# Designing a minibinder against a helix-turn-helix regulator

Target sequence: MPKPSPAPPPPGPARRRIAANVKRHRAERGLSQEKLAELASFHRTYVSQLERCVTNITIDGLERLAVALDVDVTDLLRP

Starting minibinder, 94 residues: SEKEIEKKAKEIKEKTFNKADKFFDAMEEIQEKLSPEDYYRYKDLEKRIDGLQEELEDAKPEEVEEVAKKLEELIKEANAFLEEAKKSVAEAAQ

The target is a helix-turn-helix transcriptional regulator from Pseudomonadota, or possibly one domain of it. The site centres on a helical stretch carrying Arg44, Thr45, Tyr46, Ser48, Gln49 and Arg52, flanked by His43 and Val54 in loops, with Lys23 and Gln33 nearby. The binder faces it with helices 1 and 2.

All structures and outcomes here come from prediction, and none has been measured. Each candidate edits the working design, meaning the best binder so far, and is compared with it. Only a favored edit is carried forward.

## 1. Glu57→Lys

On binder helix 2, Glu57 lies against target His43 and Arg44, hydrogen-bonding to the Arg44 and Thr45 backbone and the Thr45 side chain. The calculation disfavors lysine here. No reliable pose emerges, probably because a positive charge is unwelcome beside Arg44.

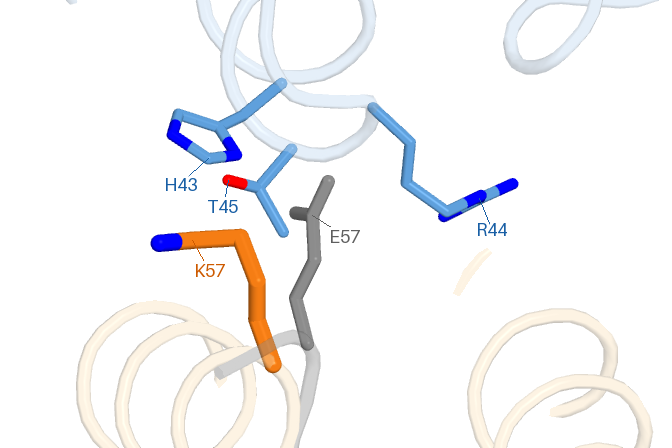
Glu57→Lys beside target His43, Arg44 and Thr45, with the old side chain gray, the new one orange and target residues blue. The close-ups each come from a single predicted structure, whose polar contacts are dashed; the text goes by what most predictions agree on, which may be fewer bonds.

## 2. Glu46→Lys

Glu46, also on helix 2, rests against target Arg52 and forms a salt bridge with it. The charge reversal is strongly disfavored. The binder cannot be placed with confidence, plausibly because attraction to the arginine has become repulsion.

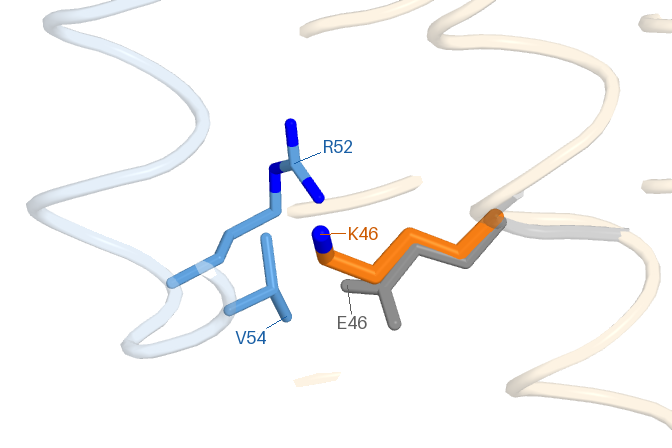
Glu46→Lys, laid onto the earlier pose, with target Arg52 and Val54.

## 3. Phe17→Lys

The ring of Phe17, on binder helix 1, leans on target Arg44. Lysine is disfavored, and the pose becomes uncertain. An aromatic face is a good partner for arginine, whereas a flexible cation likely offers less packing and some repulsion.

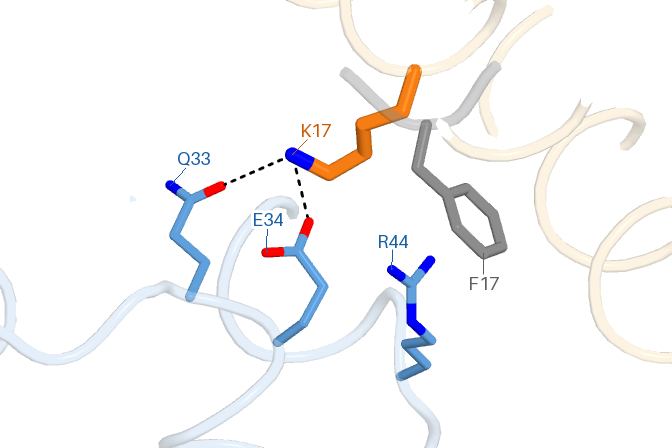
Phe17→Lys near target Gln33, Glu34 and Arg44.

## 4. Asp50→Met

From helix 2, Asp50 contacts target Gln49 and pairs its charge with Arg52. Methionine is heavily disfavored by the calculation. It yields no dependable pose, suggesting that hydrophobic bulk cannot replace a carboxylate among these polar partners.

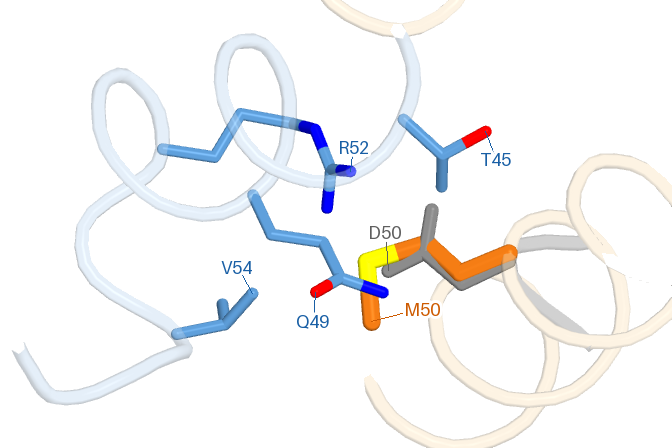
Asp50→Met, superposed on the earlier pose, with target Thr45, Gln49, Arg52 and Val54.

## 5. Glu57→Thr

This edit puts a short, neutral side chain where glutamate reaches target His43, Arg44 and Thr45. The calculation has no real preference, so Glu57 stays.

Threonine only grazes His43 and Arg44. Elsewhere, binder Asp25 gains a salt bridge to target Lys23, and binder Asp50 trades packing against target Gln49 for a hydrogen bond to it, while binder Glu54 loses its own. These shifts may compensate, and they suggest that lysine's problem was its charge more than the loss of glutamate.

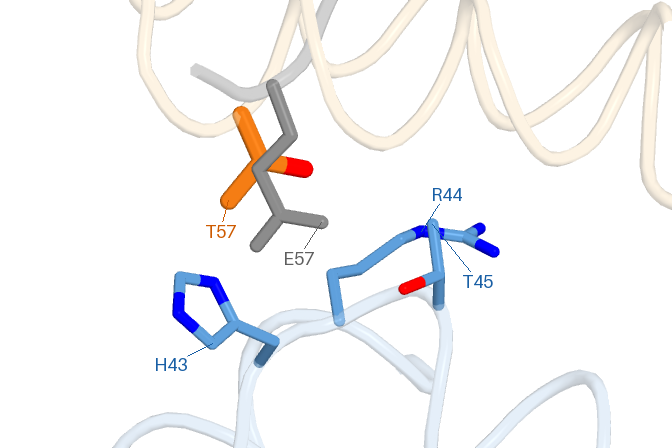
Glu57→Thr with target His43, Arg44 and Thr45.

## 6. Glu28→Gln

Glu28 on helix 1 makes a salt bridge with target Lys23. The amide is neither favored nor disfavored, and Glu28 remains. Glutamine just brushes target Arg52, while the hydrogen bond to target Gln49 again passes from binder Glu54 to Asp50. The Lys23 bridge appears dispensable.

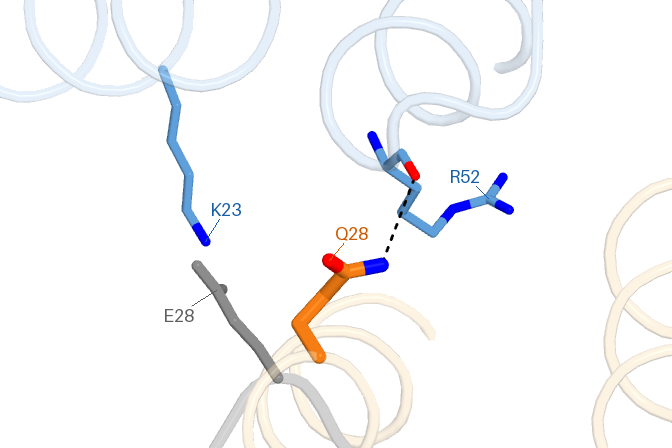
Glu28→Gln with target Lys23 and Arg52.

## 7. Asp50→Gly

Glycine removes the side chain that meets target Gln49 and Arg52. The calculation strongly disfavors this candidate and finds no convincing pose. As with methionine, the lost polar contacts are a likely cause, and glycine may also loosen helix 2.

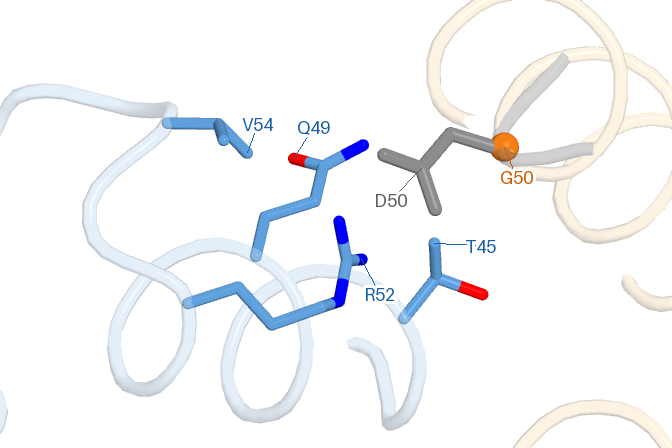
Asp50→Gly, placed on the earlier pose, with target Thr45, Gln49, Arg52 and Val54.

## 8. Gln53→Ala

Gln53 on helix 2 makes only glancing contact with target Arg44 and Thr45. Alanine is favored and enters the working design.

It merely skims Thr45, and binder Glu54 loses its hydrogen bond to target Gln49, so the contacts do not explain the gain. Perhaps a small, helix-forming residue fits more easily here.

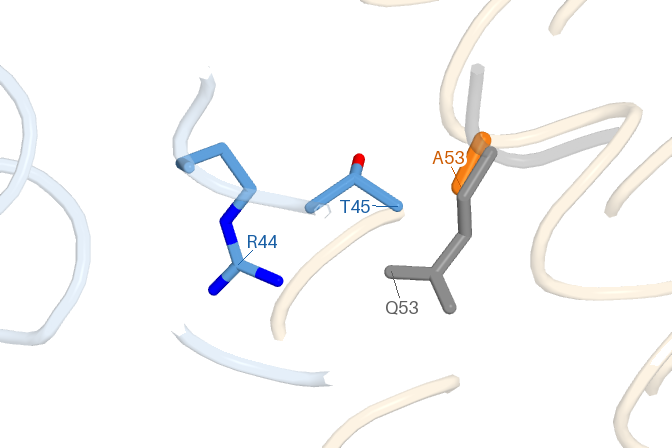
Gln53→Ala opposite target Arg44 and Thr45.

## 9. Asp21→Asn

On helix 1, Asp21 forms a salt bridge with target Arg44. Asparagine, similar in shape but uncharged, is disfavored.

The bridge gives way to faint contact with target Gln33 and Ser48. Binder Glu54 picks up target His43 and Gln49, but binder Glu57 loses its hydrogen bonds to Arg44 and Thr45. The charge at position 21 seems to help hold this end of the interface in register.

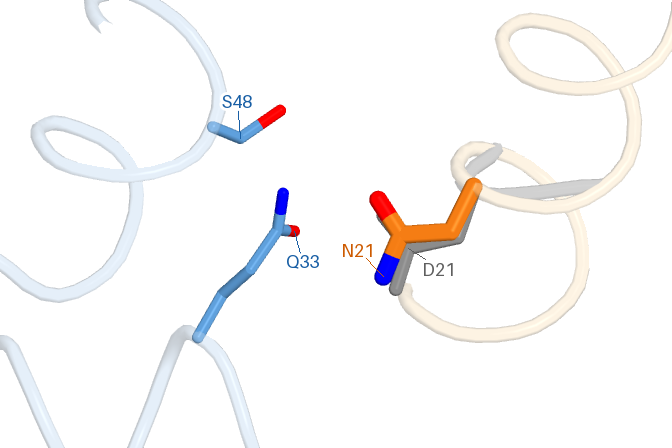
Asp21→Asn near target Gln33 and Ser48, with the old binder laid onto the new pose.

## 10. Ala53→Tyr

Ala53 scarcely reaches target Thr45, and this candidate gives it a large ring. The calculation disfavors the edit.

Tyrosine does lie against target Arg44 and Thr45, and both it and binder Asn18 gain hydrogen bonds to Arg44. Those contacts alone would not suggest a penalty. Since alanine outperforms both glutamine and tyrosine, accommodating bulk here may cost more than it returns.

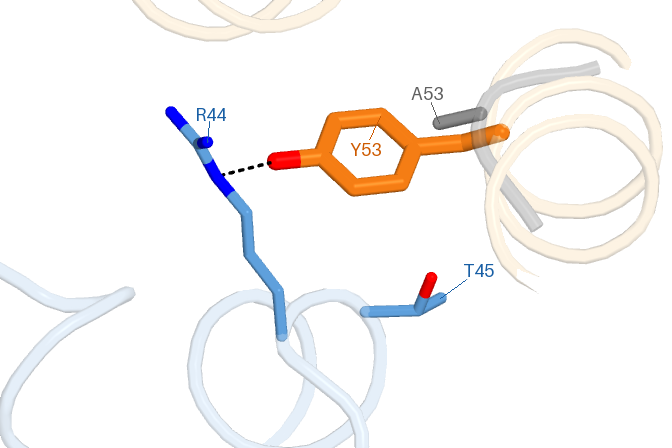
Ala53→Tyr with target Arg44 and Thr45.

## 11. Glu54→Tyr

In the working design, Glu54 on helix 2 has only a light touch on target Thr45. Tyrosine is strongly favored by the calculation and is kept alongside Ala53.

The ring settles among target His43, Thr45, Tyr46 and Gln49, with hydrogen bonds to the Tyr46 backbone and to Gln49. Binder Ala53 now sits against Thr45 too. Tyrosine probably suits this patch because it covers surface that glutamate left open while offering a hydroxyl to polar neighbours.

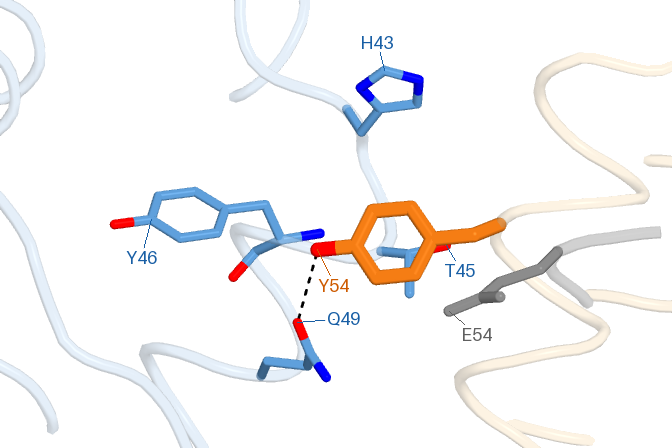
Glu54→Tyr with target His43, Thr45, Tyr46 and Gln49.

## 12. Phe17→Tyr

Here a hydroxyl is added to the ring that rests on target Arg44. The result is disfavored, leaving Phe17 in place. Tyrosine still meets Arg44, so the contacts offer no explanation. One possibility is that the hydroxyl loses water without gaining a partner.

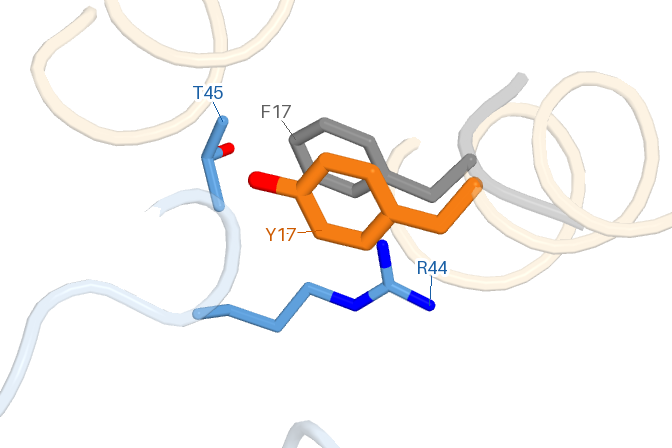
Phe17→Tyr beside target Arg44 and Thr45.

## 13. Tyr40→Met

Tyr40 on helix 2 lies along Ser5, Pro6 and Ala7 near the target's N-terminus, hydrogen-bonding to the Ala7 backbone. Methionine comes out about level, and Tyr40 is retained. The new side chain makes no consistent target contact, which suggests that this proline-rich, probably mobile segment contributes little.

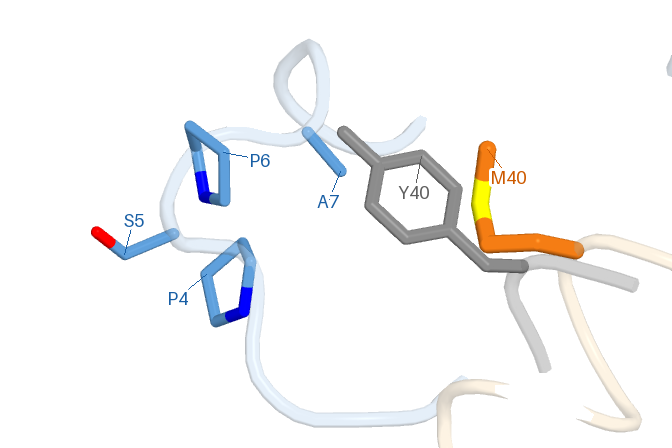
Tyr40→Met with target Pro4, Ser5, Pro6 and Ala7.

## 14. Ala20→Tyr

Ala20 on helix 1 has no lasting contact with the target. The calculation favors tyrosine, which joins Ala53 and Tyr54 in the working design.

The longer side chain presses against target Ser48 and hydrogen-bonds to both Ser48 and Arg52. It likely spans a gap that alanine could not, tying helix 1 to the middle of the site.

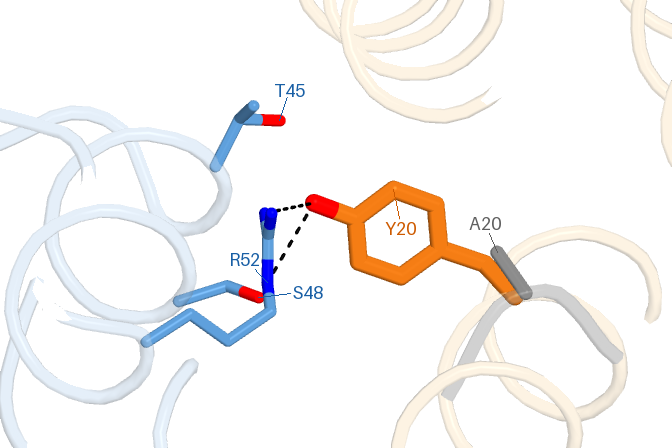
Ala20→Tyr with target Thr45, Ser48 and Arg52.

## 15. Phe24→Pro

A turn further along helix 1, Phe24 lies against target Arg52. Proline is strongly disfavored, and no trustworthy pose remains. Losing the ring probably hurts, and proline may also distort the helix because it lacks a backbone amide hydrogen.

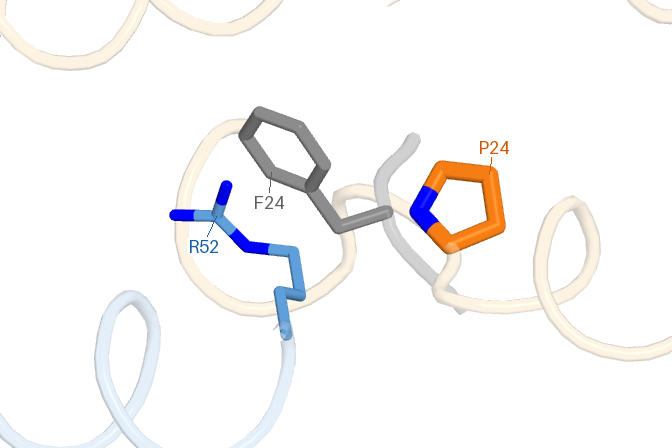
Phe24→Pro beside target Arg52.

## 16. Asp50→Ser

Asp50 now touches target Thr45 and Gln49, hydrogen-bonds to Gln49 and keeps its salt bridge with Arg52. Serine is disfavored by the calculation.

It preserves the Gln49 contacts but not the bridge. Binder Glu46 also shifts, giving up its packing against Arg52 while gaining contact with target Val54 and a hydrogen bond to Gln49. A small polar residue apparently does only part of aspartate's job.

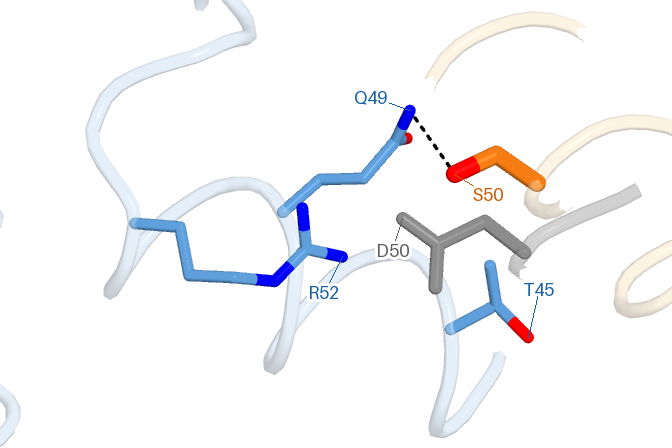
Asp50→Ser with target Thr45, Gln49 and Arg52.

## 17. Phe24→Ser

This edit exchanges the ring covering target Arg52 for a small hydroxyl side chain. The calculation disfavors it by a wide margin.

Serine hydrogen-bonds to target Ser48 and Arg52, and binder Met27 moves against Arg52, while binder Asp50 loses its packing with target Thr45. Taken with the proline result, this suggests that the aromatic face itself matters and that hydrogen bonds are a poor substitute.

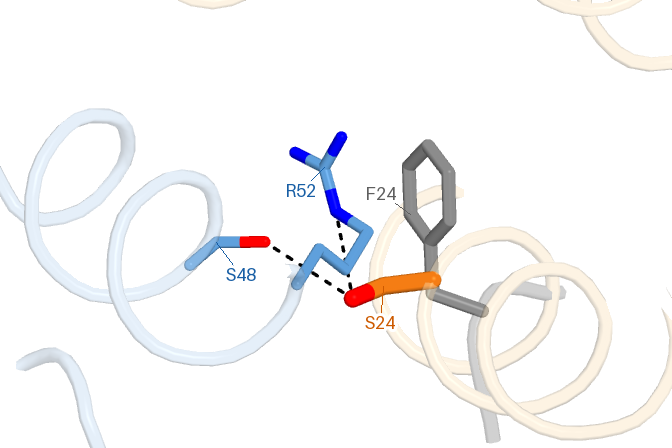
Phe24→Ser with target Ser48 and Arg52.

## 18. Glu46→Asp

Glu46 both lies against target Arg52 and pairs with its charge, and aspartate is the same acid, one methylene shorter. It is strongly disfavored.

The salt bridge survives, but the packing goes, and binder Tyr54 loses its hydrogen bond to the target's Tyr46 backbone. Reach evidently matters as well as charge: the shorter acid may hold Arg52 only by shifting the binder.

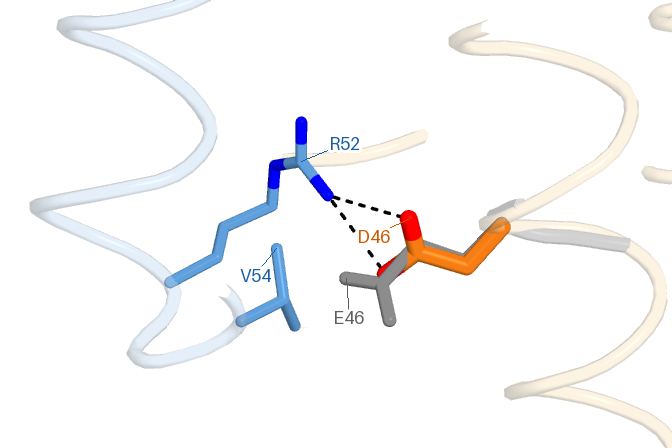
Glu46→Asp near target Arg52 and Val54, with the old binder laid onto the new pose.

## The final design

The best design carries Ala20→Tyr + Gln53→Ala + Glu54→Tyr. The calculation strongly favors it over the start and predicts its interface with confidence.

Final sequence: SEKEIEKKAKEIKEKTFNKYDKFFDAMEEIQEKLSPEDYYRYKDLEKRIDGLAYELEDAKPEEVEEVAKKLEELIKEANAFLEEAKKSVAEAAQ

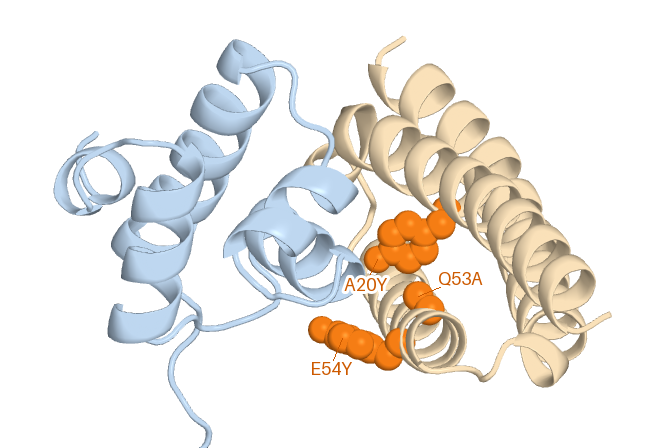
The whole final complex, with the target pale blue, the binder pale orange and the side chains that differ from the start as orange spheres.

## What this target wants from a binder

The predictions favor meeting the target's Arg44 and Arg52 with both acids and aromatic rings. Arg52 looks the more demanding, calling for phenylalanine at binder position 24, the full reach of glutamate at 46 and aspartate at 50. Arg44 is best served, among the residues tried, by binder Phe17 and Asp21.

For the neighbouring polar surface, the predictions favor tyrosines that both pack and hydrogen-bond: above all at binder position 54, against target His43, Thr45, Tyr46 and Gln49, and also at 20, reaching target Ser48 and Arg52. Binder position 53 does best kept small.

The edits to avoid are lysine facing either arginine, loss of charge at binder 21 or 50, a shorter acid at 46, loss of the ring at 24, and tyrosine at 17 or 53. The binder has more freedom at 28, 40 and 57, where glutamine, methionine and threonine, respectively, leave predicted binding about the same.